The starting design is a 116-residue nanobody modelled against an iron chaperone from the Terrabacteria group. It lays CDR3 across a sheet of the target, while CDR1 and CDR2 meet neighbouring loops.

Target sequence: MAFYSEFLDQLDNQEHRMVLEKVLDWVSETYPQLGGKIAWKQPMFTDHGTFIIGFSVAKNNFAFTPESVTISKFETQIEKTGYTHTPNIVRVPFDAKIDYELIGKMIEFNIEDKKDYSNFFRK

Starting nanobody: EVKLVESGGGLVQPGGSLRLSCAASGSISDFFIIGWYRQTPGKQRDLVADIYFDGTINYGDSVKGRFTISRDNTKNTVYLQMNSLKPEDTAVYYCYGVDSGLTDYWGQGTQVTVSS

Backbone model:
């Protein structure tokens, strides 16, 4: 099935699993050009061998990283959602409204900004 | 639970050098990212340098060529060698890490003051 199926199967909370599955499915369906793999214990979406966005899960939130440059670029928009963020991480409470438009803009920015990159992460 | 503890800060004259250490209580080989940020009063924390799990290293523009980050996985320690220090490098320096579960950790900070 999806490359993240085993990652989702490890989640104990079924409601949290459903929320995160919906997000990962949305990314996969909206951006079918992205590759996918499990690396460093997290589902990662890639484009031509470069990292685009990775996901993880905690007790009351899921987290994603689009790299620090992208968090910086979208800092104001992230703050308007009420999500918390650190230099490399955005945390989305499982009971919050999911801002797919914002996540999509971060993905689209990374796809374009990294289209000529040959390294997995920005240097 | 991982704990990050900085050391090596202090007062130094312009043009001088300092070496900061960040000791981790757990294995730094489990870190997705580990490195250093700094903060002056009233400003956001700025990237100084970090190392990704694949060995990719980044430096902030203002420190390139003067600072060097390194790690010793056997000692669970990350180092920041700071050369050619300037008054603008005066800040609290924080060790920062992100584990494989995308949980991040901050150290308590160590003060570096560059002044004549």
């Amino acid at each position: 099935m999806a490359f993240y199926s085993e990652f989702l199967d490890q989640l104990d909370n079924q409601e949290h699993r459903m929320v995160l599955e919906k997000v990962l499915d949305w990314v996969s369906e909206t951006y079918p050009q992205l590759g996918g793999k499990i690396a460093w214990k997290q589902p990662m979406f890639t484009d031509h061998g470069t990292f685009i966005i990775g996901f993880s899960v905690a007790k009351n939130n899921f987290a994603f990283t689009p790299e620090s440059v992208t968090i910086s670029k979208f800092e104001t928009q992230i703050e308007k959602t009420g999500y918390t963020h650190t230099p490399n991480i955005v945390r989305v409470p499982f009971d919050a409204k999911i801002d797919y438009e914002l996540i999509g803009k971060m993905i689209e920015f990374n796809i374009e900004d990294k289209k000529d990159y040959s390294n997995f992460f920005r240097k | 639970e991982v704990k990050l503890v900085e050391s090596g800060g202090g007062l130094v004259q312009p043009g001088g050098s300092l070496r900061l250490s960040c000791a981790a209580s757990g294995s730094i080989s489990d870190f997705f990212i580990i490195g250093w940020y700094r903060q002056t009063p009233g400003k956001q924390r700025d990237l100084v340098a970090d190392i990704y799990f694949d060995g990719t290293i980044n430096y902030g523009d203002s420190v390139k060529g003067r600072f060097t980050i390194s790690r010793d996985n056997t000692k669970n320690t990350v180092y920041l060698q700071m050369n050619s220090l300037k008054p603008e490098d005066t800040a609290v320096y924080y060790c920062y890490g992100v584990d494989s579960g995308l949980t991040d950790y901050w150290g308590q900070g160590t003060q570096v003051t560059v002044s004549s």

Numbering is sequential along each chain, not by an antibody scheme. In CDR3, Leu102 rests on the target's Gln42, Phe55, Ser56, Ala63, Phe64, Thr65 and Ile89, and Asp104 forms a salt bridge with target Arg91. The binder's Phe32 and Phe53 meet target Trp40 and Phe121, while its Tyr37, Tyr96 and Trp106 surround target Pro87.

All structures and binding effects here are computed, not measured.

## Round 1

For binding to the target, Y52Q/L102F is predicted to be strongly detrimental. The edits replace the CDR2 ring touching target Phe121 and enlarge the CDR3 side chain on the sheet. The variant has no reliable placement, so contacts cannot tell us which edit is responsible.

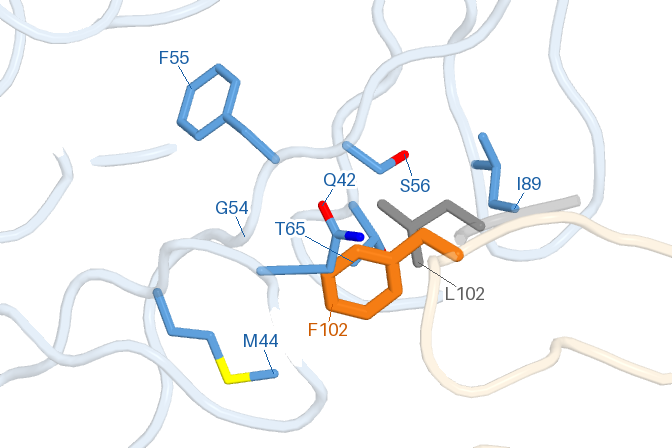
L102F, with the old side chain in gray, the new in orange, and target residues including Phe55, Ser56 and Ile89 in blue. The close-ups each come from a single predicted structure, whose polar contacts are dashed; the description keeps to bonds found in a majority of the models.

## Round 2

Flag on L102H/D104E: a large predicted affinity loss. Again the binding mode is uncertain. Histidine brings polarity to a partly nonpolar patch, and glutamate lengthens the acid paired with target Arg91; either could disturb the fit.

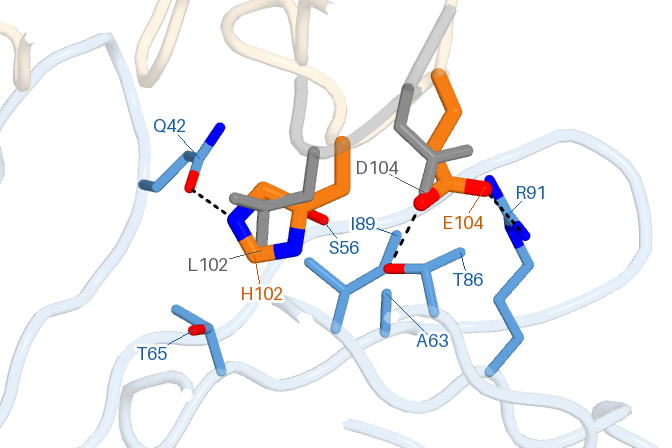
L102H/D104E near target Ser56, Thr86, Ile89 and Arg91.

## Round 3

In the I33L/L102I variant, the modelled bond with the target is weaker than in the running best. Leu33 keeps the CDR1 contact with target Asn88, but Ile102 loses target Phe64 and Thr65. Isoleucine branches closer to the backbone than leucine and may cover this patch less well.

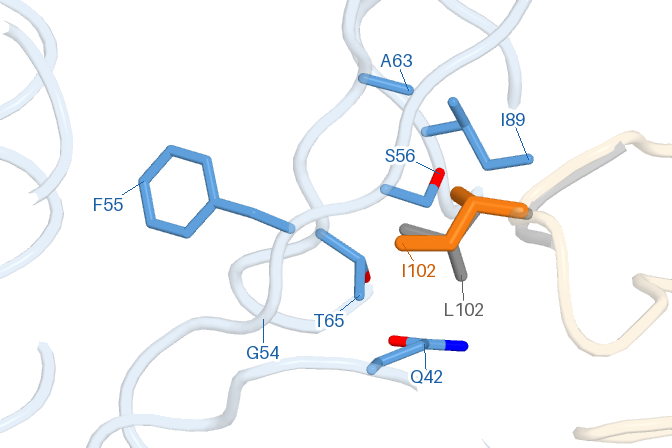
L102I near target Phe55, Ala63, Thr65 and Ile89.

## Round 4

Y52K/L102F is predicted to benefit binding and becomes the running best. Lys52 still lies against target Phe121. Phe102 exchanges target Phe64 for Gly54 and gains a backbone hydrogen bond to target Arg91. New hydrogen bonds also join the binder's Tyr96 to target Asn88 and its Asn58 to the backbone of target Lys123.

This variant differs from round 1 only at position 52, so alongside Phe102, lysine is favored over glutamine. Its long chain and positive charge may suit the target's aromatic ring.

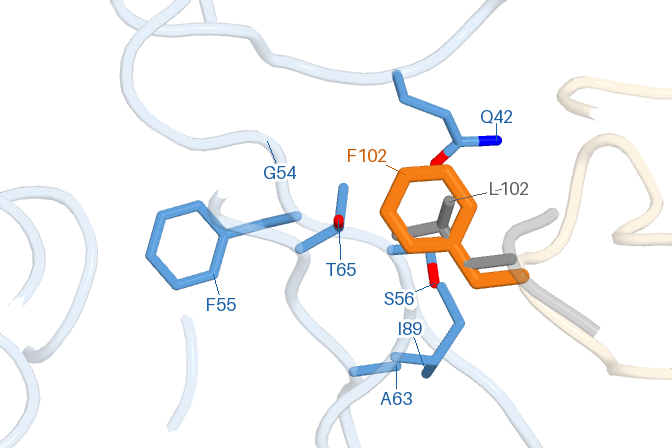
L102F near target Gly54, Phe55, Ser56 and Ile89.

## Round 5

F53L/Y96S is flagged for a large predicted loss of affinity. In CDR2, Leu53 keeps target Trp40 but lets go of Met44 and Phe121. Ser96 is apparently too short to replace the tyrosine's contacts with target Pro87 and Asn88. The binder's Asp30 and Asn58 also lose their hydrogen bonds to the target.

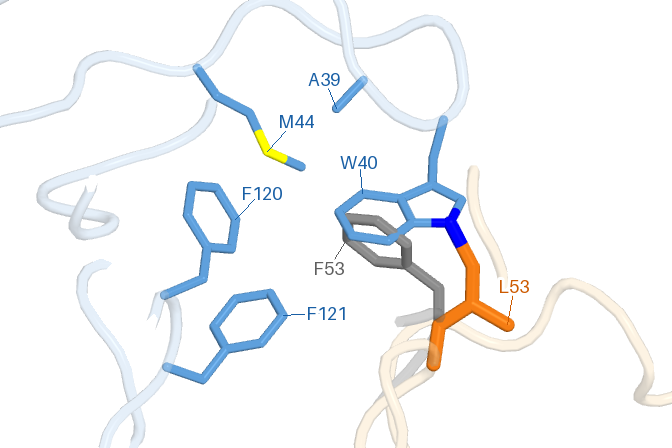
F53L near target Trp40, Met44 and Phe121.

## Round 6

With D30N/T56N, the modelled bond is much weaker than in the running best. Asn30 loses the backbone hydrogen bond from CDR1 to target Trp40, and position 56 shifts from target Phe121 to Lys123. The binder's Phe32 and Lys52 shed contacts while CDR3 gains some, suggesting that these modest edits reseat the loops.

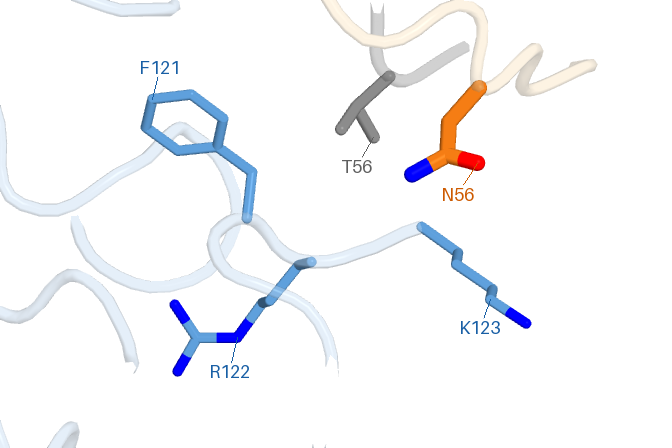
T56N near target Phe121, Arg122 and Lys123.

## Round 7

For binding, F31P/N58E is predicted to be beneficial, and both edits are carried forward. Position 31 only grazes target Trp40 before and after, while the binder's Asp30 now nestles against that ring. Glu58 stays beside target Lys123 but gives up the asparagine's hydrogen bonds to the target backbone. Proline may stiffen CDR1, and an acid may suit this basic tail, although no salt bridge appears.

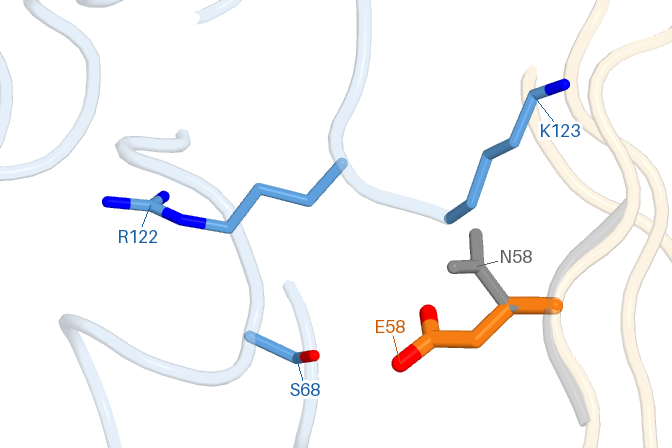
N58E near target Ser68, Arg122 and Lys123.

## Round 8

Flag on D30W/D54T: a large computed drop in affinity. The binder's Asp30 and Asp54 border target Trp40 and Phe121, respectively, and without them no dependable pose emerges. Added bulk or lost negative charge could be responsible.

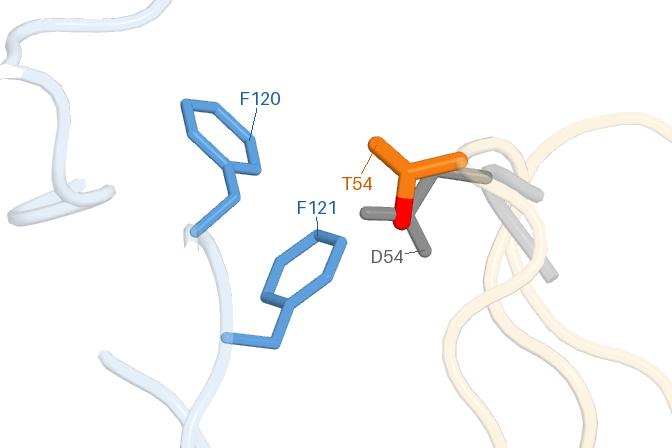
D54T near target Phe120 and Phe121.

## Round 9

In the F102L/D104E variant, the predicted bond is far weaker than in the running best. Leu102 keeps most of the ring's partners, though not target Gly54, and the binder's Val98 leaves target Ile89. Glu104 still hydrogen-bonds to target Thr86 but loses the salt bridge with Arg91. Keeping a charge, it seems, does not guarantee keeping its geometry.

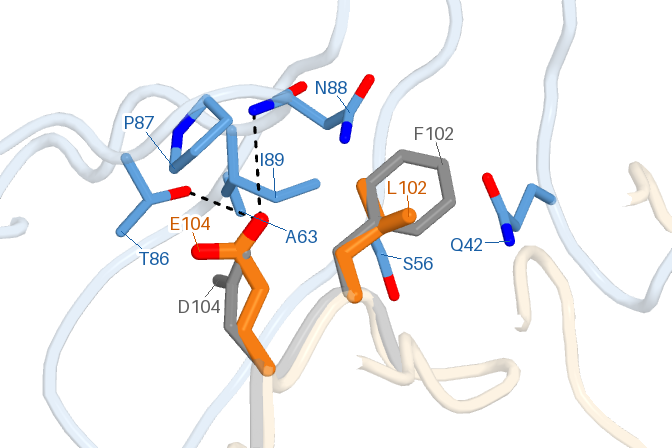
F102L/D104E near target Ser56, Thr86 and Ile89.

## Round 10

G101T/D104N is predicted to be strongly detrimental to binding. Thr101 preserves the backbone hydrogen bond to target Ser56. Asn104 turns the salt bridge with target Arg91 into a hydrogen bond, and loses both the hydrogen bond to target Thr86 and the contact with Ile89. The missing charge is a plausible cause, though replacing glycine may also strain CDR3.

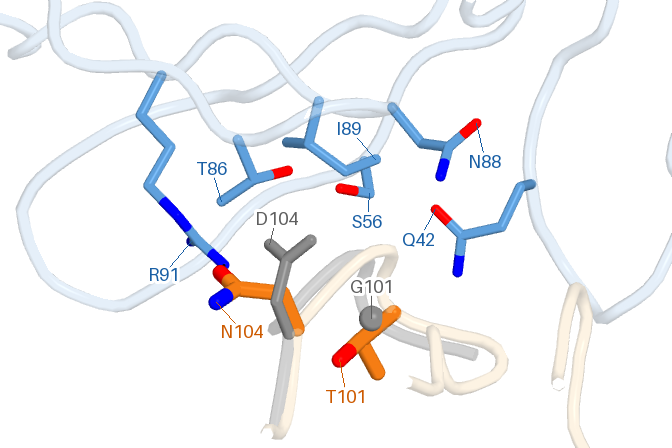
G101T/D104N near target Ser56, Thr86 and Arg91.

## Round 11

V98A/D104L draws a flag for a large predicted affinity loss. The model cannot settle on a placement. Alanine offers target Ile89 less surface than valine, and leucine can supply neither the hydrogen bond to target Thr86 nor a countercharge for Arg91.

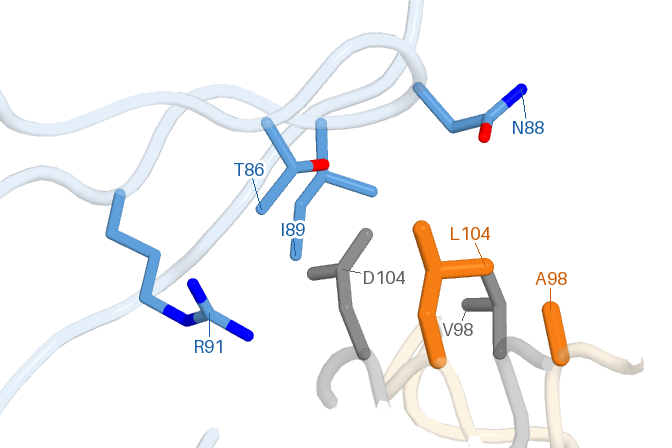
V98A/D104L near target Thr86, Ile89 and Arg91.

## Round 12

With F53L/I57V, the computed bond is weaker than in the running best. Position 57 only brushes target Lys123 in either form. The clearer change is at Leu53, which retains target Trp40 but loses Ala39, Met44 and Phe121, much as in round 5.

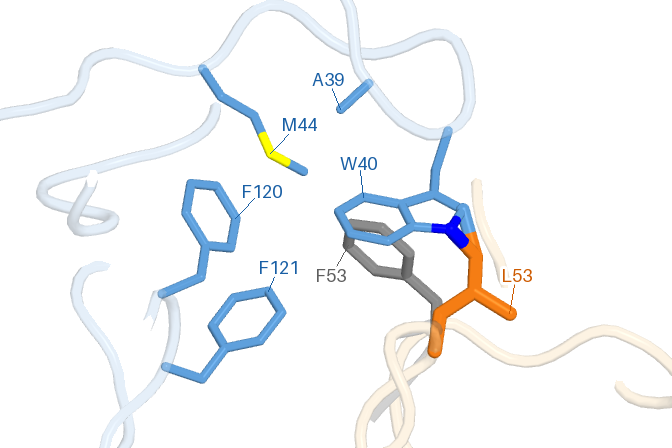
F53L near target Ala39, Trp40, Met44 and Phe121.

## Round 13

For binding, F53I/F102Y is predicted to be beneficial, giving a new running best. Tyr102 keeps the sheet contacts except target Phe64 and makes a backbone hydrogen bond to target Arg91. Its hydroxyl may suit the patch's polar residues, but has no identified partner. The binder's Asp54 takes up contact with target Trp40 as its Asp30 and Phe32 withdraw.

Ile53 touches only target Trp40, just as leucine does, so that narrower footprint cannot by itself explain rounds 5 and 12.

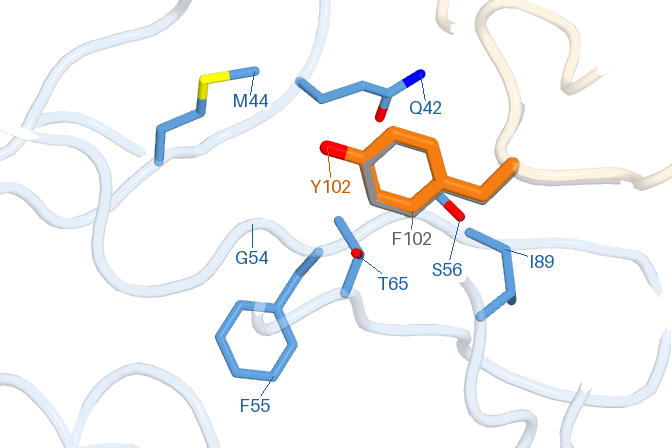
F102Y near target Gln42, Phe55, Ser56 and Thr65.

## Round 14

Flag on E58A/Y102D: a large expected loss of affinity. No trustworthy pose remains. Alanine shortens the side chain beside target Lys123, while aspartate puts a small, charged group where a ring covers the sheet, probably a costly exchange.

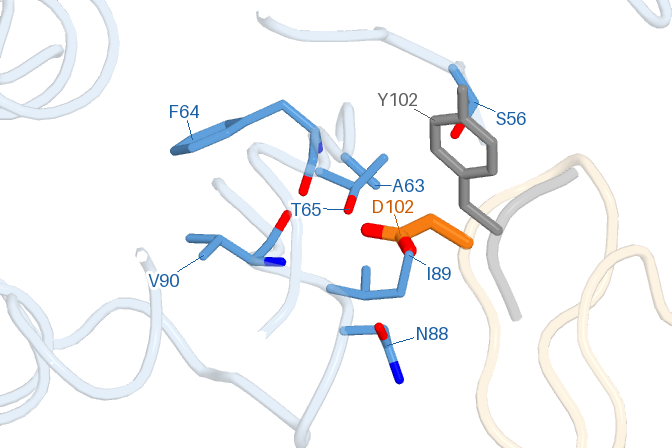
Y102D laid onto the earlier design's pose, near target Ser56, Ala63, Thr65 and Ile89.

## Round 15

In the D54F/Y96H variant, the modelled bond is far weaker than in the running best. The placement is uncertain here too. Phenylalanine may crowd target Trp40 and Phe121, and histidine may fall short of the tyrosine's hydrogen bond to target Asn88.

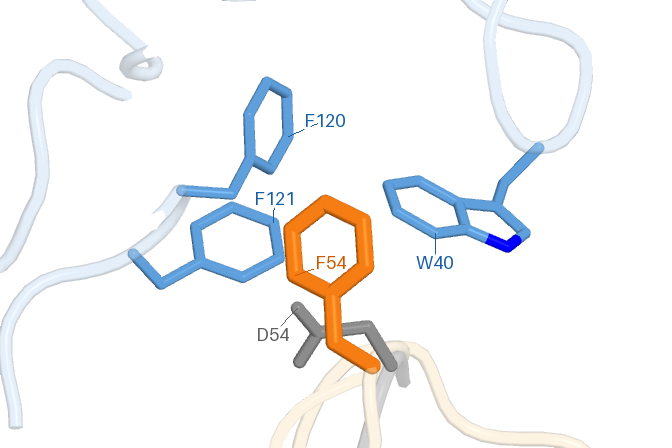
D54F laid onto the earlier design's pose, near target Trp40, Phe120 and Phe121.

## Round 16

For binding, E58Q/S100Y is predicted to be about neutral, so the running best stays. Gln58 remains against target Lys123, suggesting that a negative charge is not essential there. Tyr100 keeps the hydrogen bond to target Gln42, which uses the backbone and so can survive a change of side chain.

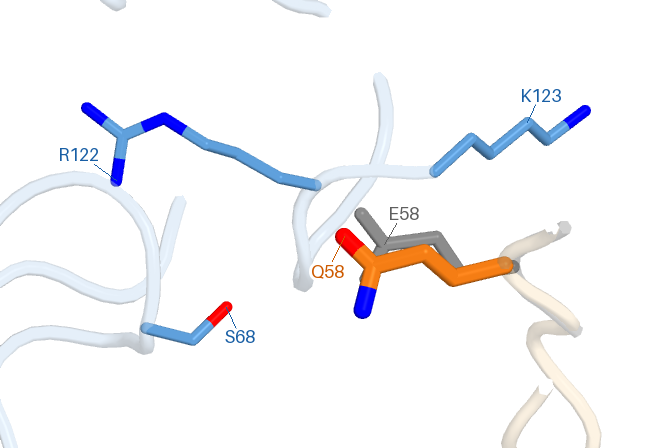
E58Q near target Ser68, Arg122 and Lys123.

## Round 17

I53M/Y102F is flagged for a predicted affinity loss. Met53 still touches target Trp40, and Phe102 keeps the tyrosine's partners on the sheet. The contacts do not explain the difference.

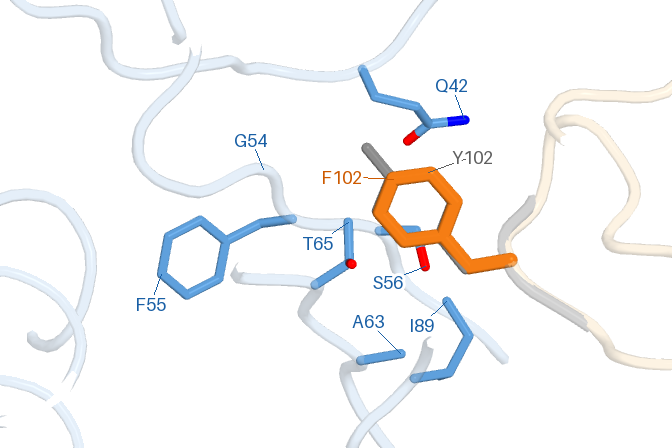
Y102F near target Gln42, Phe55, Ser56 and Thr65.

## The resulting design

The overall best is the round 13 design, carrying F31P/Y52K/F53I/N58E/L102Y. It is predicted to bind far better than the start, with a confidently modelled interface.

Final nanobody: EVKLVESGGGLVQPGGSLRLSCAASGSISDPFIIGWYRQTPGKQRDLVADIKIDGTIEYGDSVKGRFTISRDNTKNTVYLQMNSLKPEDTAVYYCYGVDSGYTDYWGQGTQVTVSS

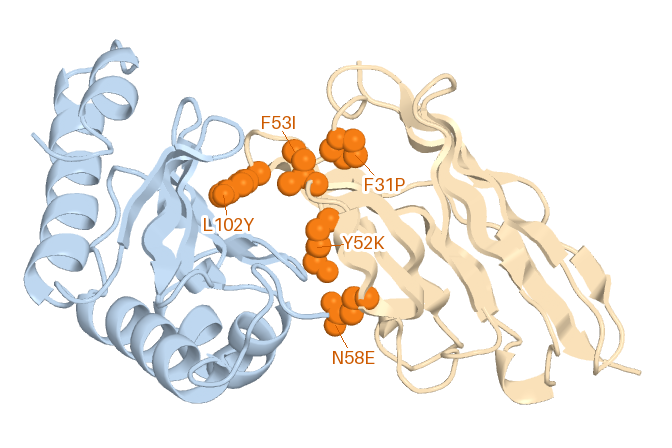
The whole final complex, with the target in pale blue, the binder in pale orange and side chains that differ from the start as orange spheres.

## What this target wants

Because edits come in pairs, most single-position preferences are inferences. In CDR3, the predictions favor an aromatic ring at 102, best of all tyrosine, over the target's sheet around Phe55, Ser56 and Ile89. They favor Asp104 for target Thr86 and Arg91; every variant replacing it fares far worse. They also favor keeping Tyr96 against target Pro87 and Asn88, Val98 against target Ile89, and Gly101 beside target Ser56.

Around target Trp40 and Phe121, the favored binder combination is Phe32, Lys52, Ile53 and Asp54. Glutamate or glutamine at 58 suits target Lys123, and position 100 appears to tolerate a large side chain.

The predictions argue against histidine or aspartate at 102, a longer or uncharged residue at 104, a shorter one at 96, glutamine at 52, and replacing the aspartates at 30 and 54.